A tryptophan juts from a helix of acylphosphatase, beside an arginine and a glycine-rich loop. This patch was the target site for a 90-residue minibinder. None of the binders described here was made or assayed, so every structure and every effect on binding is a prediction.

Target sequence: MVCHYLVKGRVQGVGFRWFVHREASAIGLHGWVRNTDDGEVEVVAAGEAEDLAELKEALRKGSRGSRVDAVVEHELVESEGEGLGPFQIEGAW

Starting binder: MSVREQLRELAEIIETGDPDRARQKMEDILAGLLDPSLSIERLAGEADDFLDAWPIVYAHLRAVGSPEIRAQAKAFYQAFHREAMRRLAQ

The predicted pose of the binder on its target:
């Protein structure tokens, strides 16, 4: 199962991508997280439905110092999860 | 000097092809970012600035980085990433 998340609120500049990486990696999800130009955080994650639900709850809670106003979720087609590696912060290495 | 400015300077050093200067700059940046006296809030902001600015460095590494400088940069990024994740995500 592959999901796309858009996290809205005060979520940039507060360590949110590190938080997401830690949570998604601890759950065992594949995918990535990045900051958008619009001040939001974008996540693509692949794994079991239960694990993705756990990630969504973590996103809604957010990191210390963040304020999460909304988490917009879209399920993606399975082929969009092919080639996703272990969870990482995008654009870094 | 902000982490963004330090990373821009690192990219310039990478363009010179001087691995000793690049290594020294990476070590200086790492020491500052991982300073144990930084508050969690300060570290979070600087670590996010690092992630935002790092793609500029990565582009220079891909374009002109020698194998030695690329290996140094990989080790530098991995050390920073591991420690930042440990301190920020708890």
């Amino acid at each position: 199962m592959v999901c796309h998340y858009l996290v809205k609120g005060r979520v940039q500049g507060v360590g949110f991508r590190w938080f997401v990486h830690r949570e998604a990696s601890a759950i065992g999800l594949h995918g990535w997280v990045r900051n958008t130009d619009d001040g939001e955080v974008e996540v693509v994650a692949a794994g079991e439905a239960e694990d993705l639900a756990e990630l969504k709850e973590a996103l809604r809670k957010g990191s210390r110092g963040s304020r999460v106003d909304a988490v917009v979720e879209h399920e993606l087609v399975e082929s969009e999860g092919e080639g996703l590696g272990p969870f990482q912060i995008e654009g870094a290495w | 000097m902000s982490v963004r400015e330090q990373l821009r300077e690192l990219a310039e050093i990478i363009e010179t092809g001087d691995p000793d200067r690049a290594r020294q700059k990476m070590e200086d940046i790492l020491a500052g970012l991982l300073d144990p006296s930084l508050s969690i809030e300060r570290l979070a902001g600087e670590a996010d600035d690092f992630l935002d600015a790092w793609p500029i460095v990565y582009a220079h590494l891909r374009a002109v980085g020698s194998p030695e400088i690329r290996a140094q940069a990989k080790a530098f990024y991995q050390a920073f990433h591991r420690e930042a994740m440990r301190r920020l995500a708890q």

That tryptophan, the target's Trp18, lay against helices 3 and 4 of the starting binder. Helix 3 also met the target's Arg17 and its Gly13–Gly15 loop, and both helices reached the target's terminal Trp93. Each trial mutated the best design so far and was judged against it.

## Trial 1: Asp48→Lys/Lys74→Arg

The binder's Asp48 hydrogen-bonded to the target's Trp18 and the backbone of Gly13, Val14 and Gly15, and formed a salt bridge with Arg17. Binder Lys74 rested against target Trp93. Predicted affinity decreased sharply, and the variant could not be placed reliably on the target. A positive charge probably suits neither the loop's amides nor the arginine, although the two mutations were not tested apart.

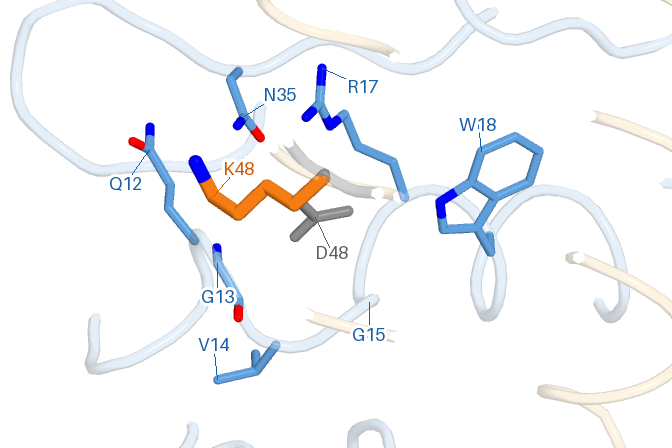
Asp48→Lys laid onto the earlier pose, with the old side chain in gray, the new one in orange and target residues, including Gly13–Gly15, Arg17 and Trp18, in blue. Throughout, dashed lines are the polar contacts of just the one model drawn; the text counts only contacts that most of the models share.

## Trial 2: Gly45→Asn/Leu88→Tyr

Binder Gly45 only grazed the target's Gly13, while binder Leu88 lay against the target's Trp18. The pair came out behind in the prediction. No dependable binding arrangement emerged, so the contacts could not show which mutation was responsible.

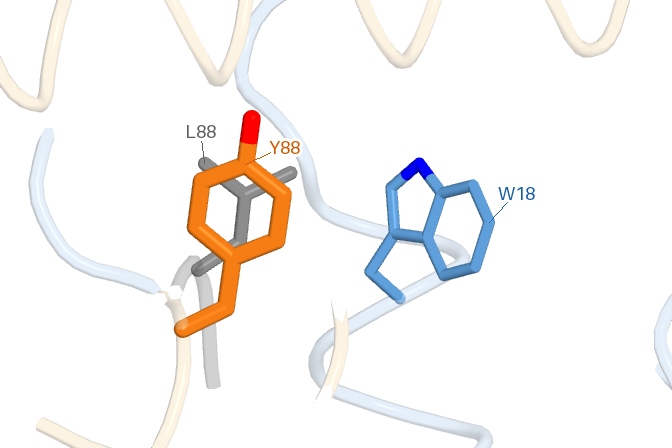
Leu88→Tyr beside the target's Trp18.

## Trial 3: His81→Trp

His81, on binder helix 4, touched the target's Trp18 and His21. With tryptophan in its place, predicted affinity decreased. The modelled complex became uncertain, perhaps because a double ring was too bulky for the space beside those target side chains.

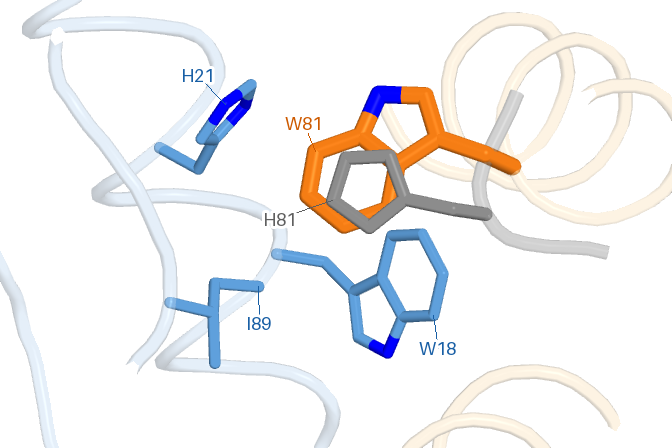
His81→Trp with the target's Trp18, His21 and Ile89.

## Trial 4: Asp48→Ile/Ala84→Thr

These mutations replaced the aspartate that bonded to the target's loop and Arg17, and an alanine that sat against the target's Trp18. The variant fell far behind in the prediction and found no convincing position. An isoleucine side chain offers neither charge nor hydrogen bonds, a likely cause, though threonine may have added crowding.

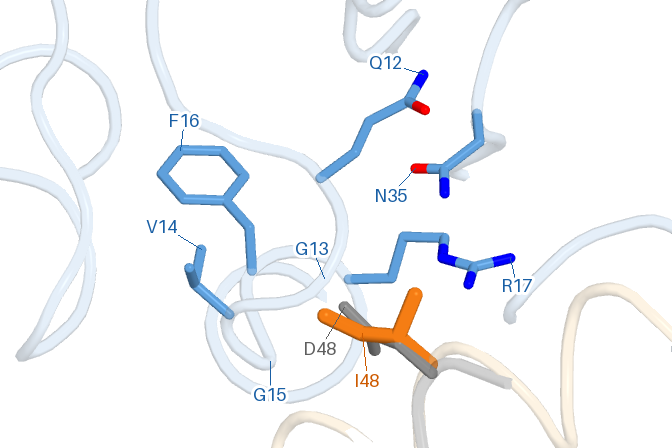
Asp48→Ile laid onto the earlier pose, with target residues Gln12 through Arg17 and Asn35.

## Trial 5: Tyr77→His

Tyr77, on binder helix 4, leaned on Ala92 and Trp93 at the target's tail. Predicted affinity increased with histidine, and the mutation was carried forward. His77 stayed against target Trp93 and added a hydrogen bond to the backbone of target Ala92, while binder Trp54 lost its own bond there and its packing on the tail. The smaller ring may have brought a hydrogen-bonding nitrogen to a spot that tyrosine's distant hydroxyl could not serve.

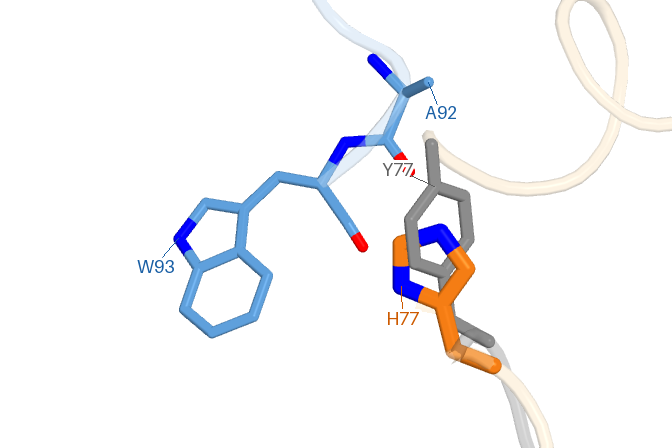
Tyr77→His next to the target's Ala92 and Trp93.

## Trial 6: Glu41→Asp/Tyr58→Arg

On binder helix 3, Glu41 formed a salt bridge with the target's Arg64, and Tyr58 by now had no lasting target contact. The result was a large increase in predicted affinity, and both mutations were kept.

Asp41 preserved the salt bridge, while Arg58 lay against target Trp93 and hydrogen-bonded to the backbone of target Gly91 and Trp93. The binder's Trp54 and Lys74 also regained contact with Trp93, and its Asp48 recovered the bond to target Trp18. Arginine's long reach and hydrogen-bond donors plausibly secured the tail, but its share was not separated from that of Asp41.

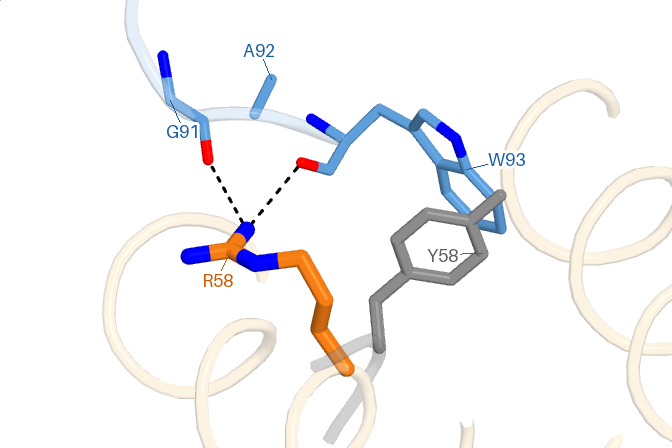
Tyr58→Arg with the target's Gly91, Ala92 and Trp93.

## Trial 7: Asp48→Glu/His77→Arg/Met85→Arg

Binder Asp48 held the target's loop, His77 bonded to the target's Ala92, and Met85 spanned the target's Trp18, His21 and Arg22. Together the mutations came out far behind in the prediction. Glu48 shifted its bonds along the target backbone and lost the one to Trp18. Arg77 gave up the bond to target Ala92, and Arg85 no longer touched target Arg22, possibly through charge repulsion. The salt bridge to target Arg64 also went, and any of these losses could have mattered.

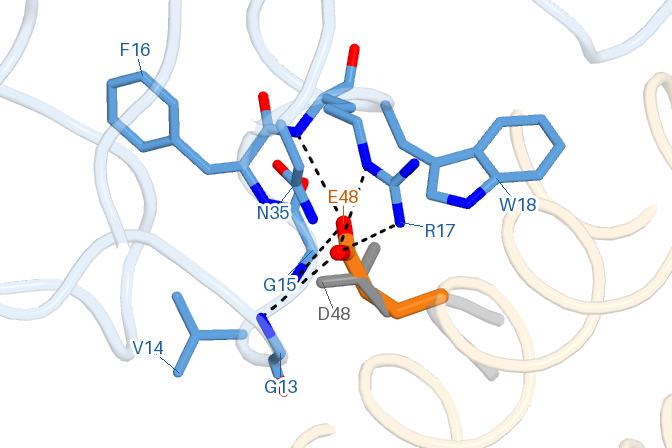
Asp48→Glu with target residues Gly13 through Trp18 and Asn35.

## Trial 8: Ala47→Leu/His81→Asn/Ala89→Lys

The binder's Ala47 and His81 both contacted target Trp18, and its Ala89 touched target Arg22. Predicted affinity decreased steeply. The new residues kept those partners, but Lys89 put a positive charge near the arginine, and binder Asp48 lost its bond to Trp18. Repulsion and crowding by leucine were both plausible causes.

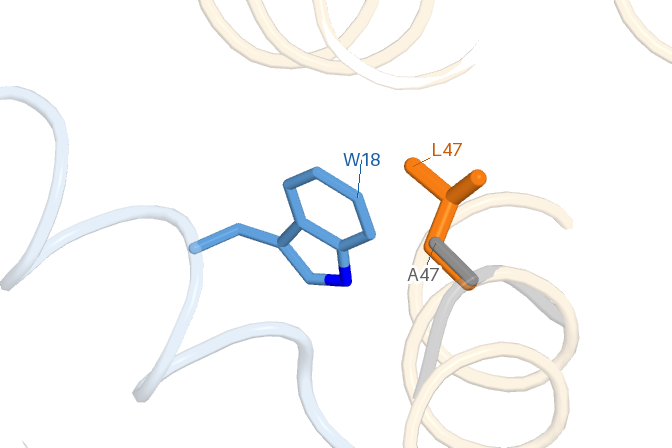
Ala47→Leu beside the target's Trp18.

## Trial 9: Leu34→Glu/Ile40→Pro/His81→Phe

Leu34, on binder helix 2, had no regular contact with the target. Binder Ile40 touched target Arg64, and binder His81 touched target Trp18. This combination came out ahead in the prediction and became the best design so far.

Glu34 remained outside the interface, and Pro40 kept the contact with Arg64. Phe81 reached the target's Trp18, His21 and Ile89, although the neighbouring binder Phe80 left Trp18. Broader packing by a nonpolar ring was a likely contributor, but the three mutations shared the credit.

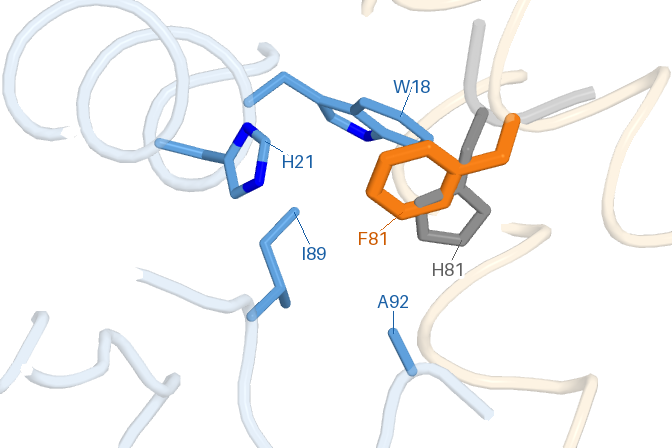
His81→Phe among the target's Trp18, His21, Ile89 and Ala92.

## Trial 10: Phe81→Asp

The binder's new phenylalanine, in contact with the target's Trp18, His21 and Ile89, was exchanged for aspartate. A decrease in predicted affinity followed. Asp81 reached only Trp18, and binder Met85 slipped off target Arg22. A short, charged side chain probably left this largely nonpolar patch underfilled.

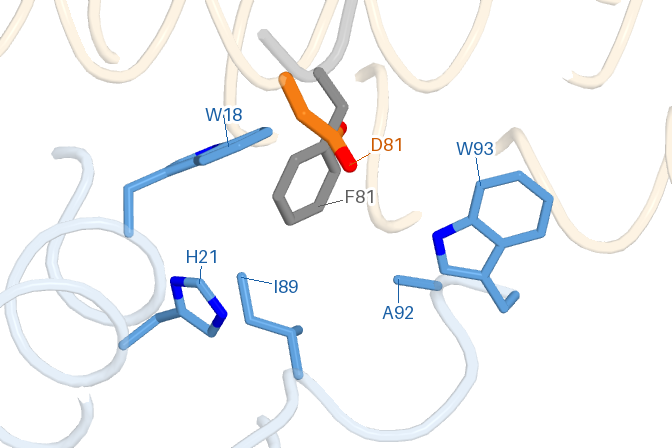
Phe81→Asp with target residues including Trp18, His21 and Ile89.

## Trial 11: Ala44→Ile

Ala44, on binder helix 3, sat against Val14 in the target's loop. Isoleucine came out behind in the prediction. It touched the same valine and gained no new partner, while binder Pro40 lost target Arg64 and binder Ala89 lost target Arg22. The branched side chain may have nudged the binder away at both edges of the site.

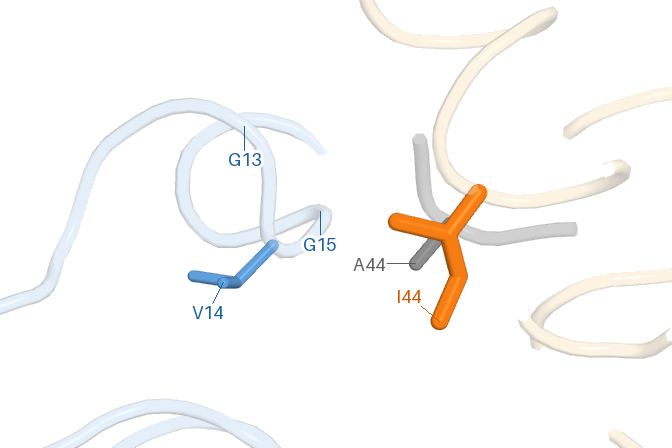
Ala44→Ile beside the target's Gly13, Val14 and Gly15.

## Trial 12: Lys74→Trp/Ala84→Leu

At this stage binder Lys74 merely brushed target Trp93, and binder Ala84 lay against target Trp18. The prediction put the double mutant behind. Trp74 packed against Trp93 and Leu84 against Trp18, but binder Asp48 lost its bond to Trp18 and binder Ala89 parted from target Arg22. Added bulk, from either mutation, seems to have disturbed the existing fit.

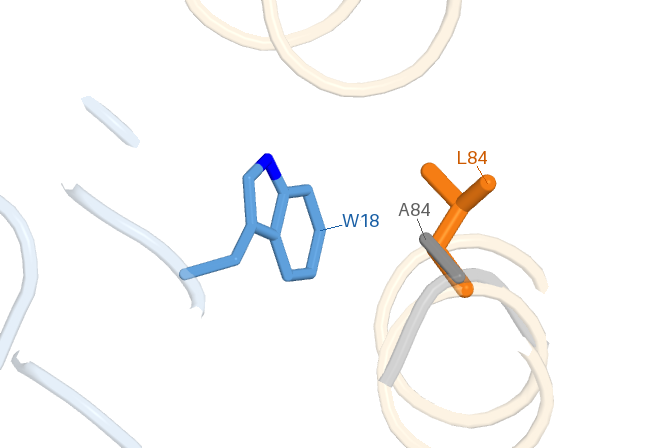
Ala84→Leu next to the target's Trp18.

## Trial 13: Ala47→Leu/Met85→Ser

Binder Ala47 touched target Trp18 and hydrogen-bonded to it through its own backbone, while binder Met85 covered the target's Trp18, His21 and Arg22. Predicted affinity decreased by a wide margin.

Leu47 lost the backbone bond, and Ser85 bonded to Trp18 but reached neither His21 nor Arg22. The binder's Asp48 lost its bond to Trp18, and its Leu51 stopped packing there. Both variants containing Leu47 fared badly, suggesting little room at that position, though leucine was never tried there alone.

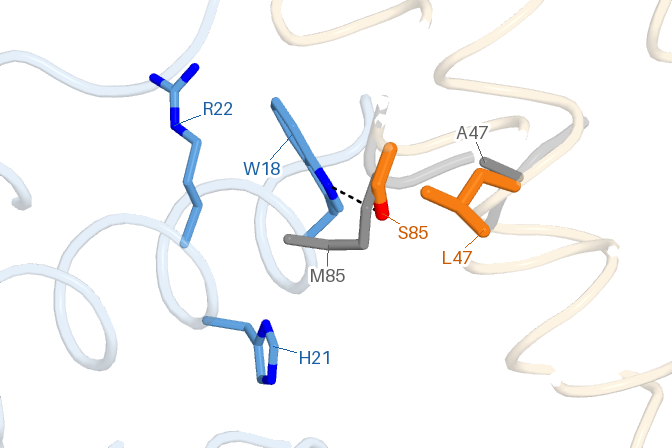
Ala47→Leu/Met85→Ser with the target's Trp18, His21 and Arg22.

## Trial 14: Asp48→Tyr

Binder Asp48, still bonded to the target's loop backbone, Arg17 and Trp18, was mutated on its own. Tyrosine came out far behind in the prediction, with no trustworthy placement of the binder. A large neutral ring presumably could neither fit against the loop nor replace the carboxylate's pairing with arginine.

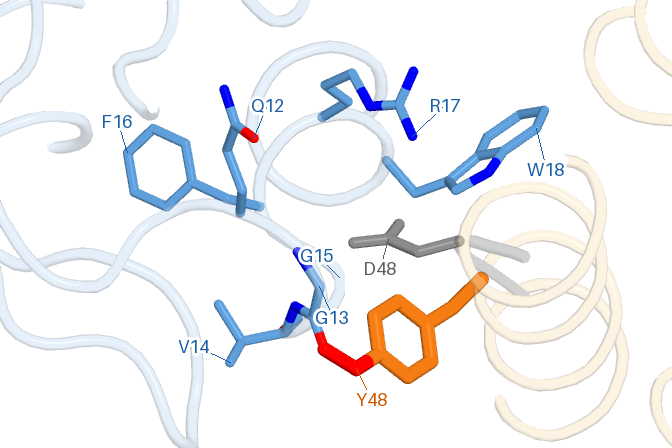
Asp48→Tyr with target residues Gln12 through Trp18.

## Trial 15: Asp48→Glu

This mutation kept the negative charge facing the target's loop and Arg17 but lengthened the side chain by one carbon. Predicted affinity decreased. Glu48 retained the salt bridge and bonded to the backbone of target Gly15 and Phe16, but lost the hydrogen bonds to target Gly13, Val14 and Trp18. Charge alone was apparently not enough, since the loop's amides also favored a particular carboxylate position.

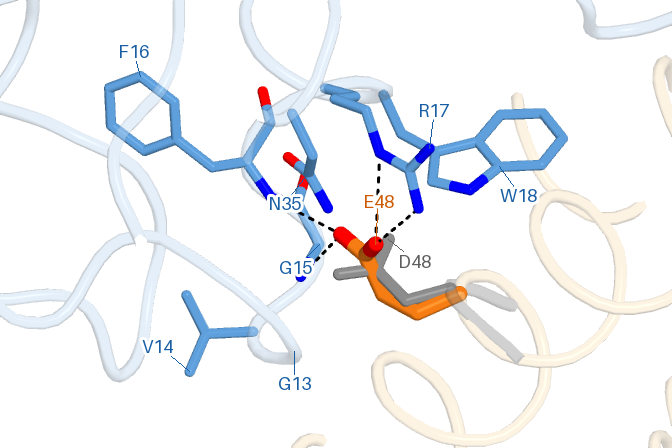
Asp48→Glu beside the target's Gly13–Gly15 loop, Phe16, Arg17 and Trp18.

## Trial 16: Arg58→Glu/Ala89→Ile

Binder Arg58 lay against target Trp93 and bonded to its backbone, and binder Ala89 touched target Arg22. In the prediction, this variant finished behind the best design so far. The new isoleucine still touched Arg22, but Glu58 made no persistent contact and binder Trp54 let go of Trp93. Glutamate cannot donate hydrogen bonds as arginine does, which may have released the tail, although a cost from isoleucine could not be excluded.

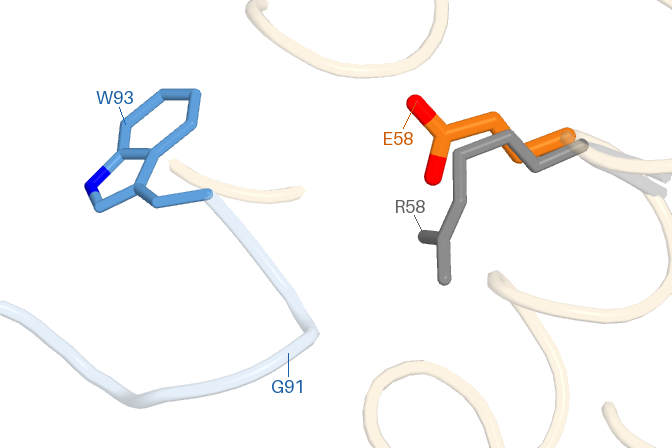
Arg58→Glu with the target's Gly91 and Trp93.

## Trial 17: Phe81→Leu

Leucine replaced the binder ring that met the target's Trp18, His21 and Ile89. Predicted affinity decreased with the swap. Like aspartate earlier, Leu81 touched only Trp18, and binder Met85 lost target Arg22. Since leucine is also nonpolar, the reach and flat shape of phenylalanine probably mattered too.

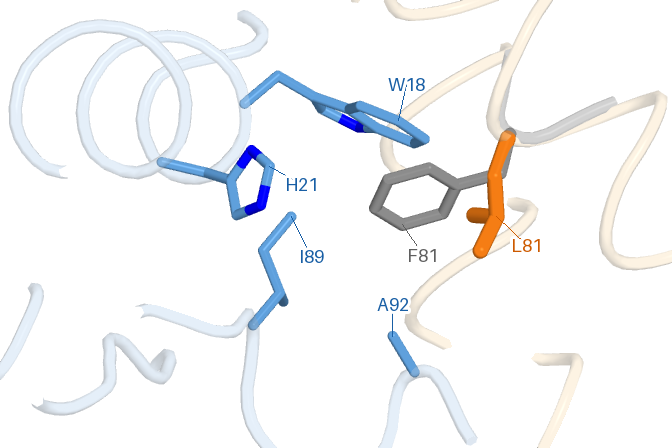
Phe81→Leu among the target's Trp18, His21, Ile89 and Ala92.

## Trial 18: Leu88→Glu

Leu88, near the end of binder helix 4, rested on target Trp18. Glutamate left the design far behind in the prediction. It formed a salt bridge with target Arg22 but abandoned Trp18, while binder Asp48 lost its bond to that tryptophan and binder Ala89 lost Arg22. An ion pair at the rim, where water competes, was probably poor compensation for uncovering the aromatic ring.

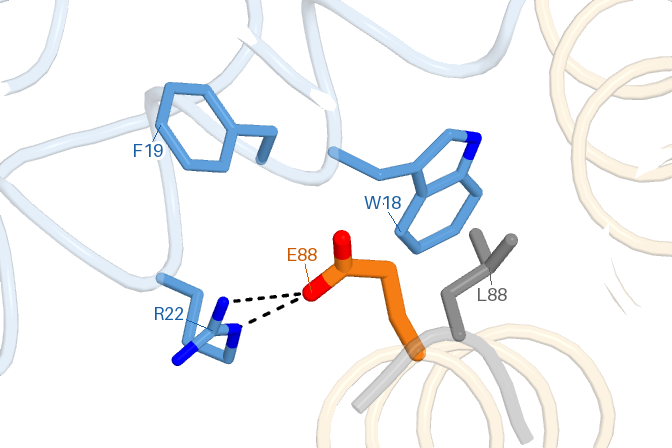
Leu88→Glu with the target's Trp18, Phe19 and Arg22.

## The resulting design

The best design overall came from trial 9 and carried Leu34→Glu/Ile40→Pro/Glu41→Asp/Tyr58→Arg/Tyr77→His/His81→Phe. It came out far ahead of the starting binder in the prediction, with a confidently modelled interface.

Final binder: MSVREQLRELAEIIETGDPDRARQKMEDILAGLEDPSLSPDRLAGEADDFLDAWPIVRAHLRAVGSPEIRAQAKAFHQAFFREAMRRLAQ

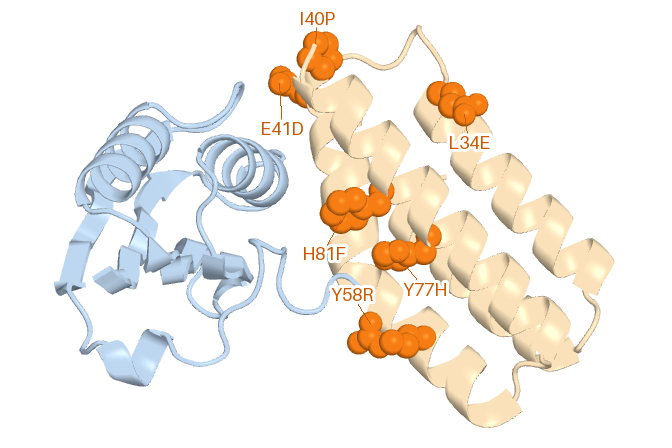
The final complex, with the target in pale blue, the binder in pale orange and the side chains that differ from the start as orange spheres.

## What this target wants

The predictions favored aspartate at binder position 48, where a short carboxylate could engage the target's Gly13–Gly15 backbone, Arg17 and Trp18 together. Every variant that replaced it fell behind, even with glutamate. The binder's Asp52 and Asp41 supplied further negative charge opposite target Arg17 and Arg64, respectively.

Around target Trp18, the predictions favored a close nonpolar shell: Leu51, Phe81, Met85 and Leu88 on the binder, with small alanines at 47 and 84, and another at 44 against target Val14. At position 81, phenylalanine beat leucine and aspartate, while tryptophan trailed histidine. At the target's tail, the favored designs combined packing on Trp93 with hydrogen bonds to the target backbone, supplied by binder His77 and Arg58.

The predictions argued against extra bulk at binder position 44 and against trading nonpolar packing for charge at 81 or 88. Less certainly, because those mutations came in groups, they also disfavored larger residues at 47 and 84, an acid at 58, and positive charge facing the target's Arg22.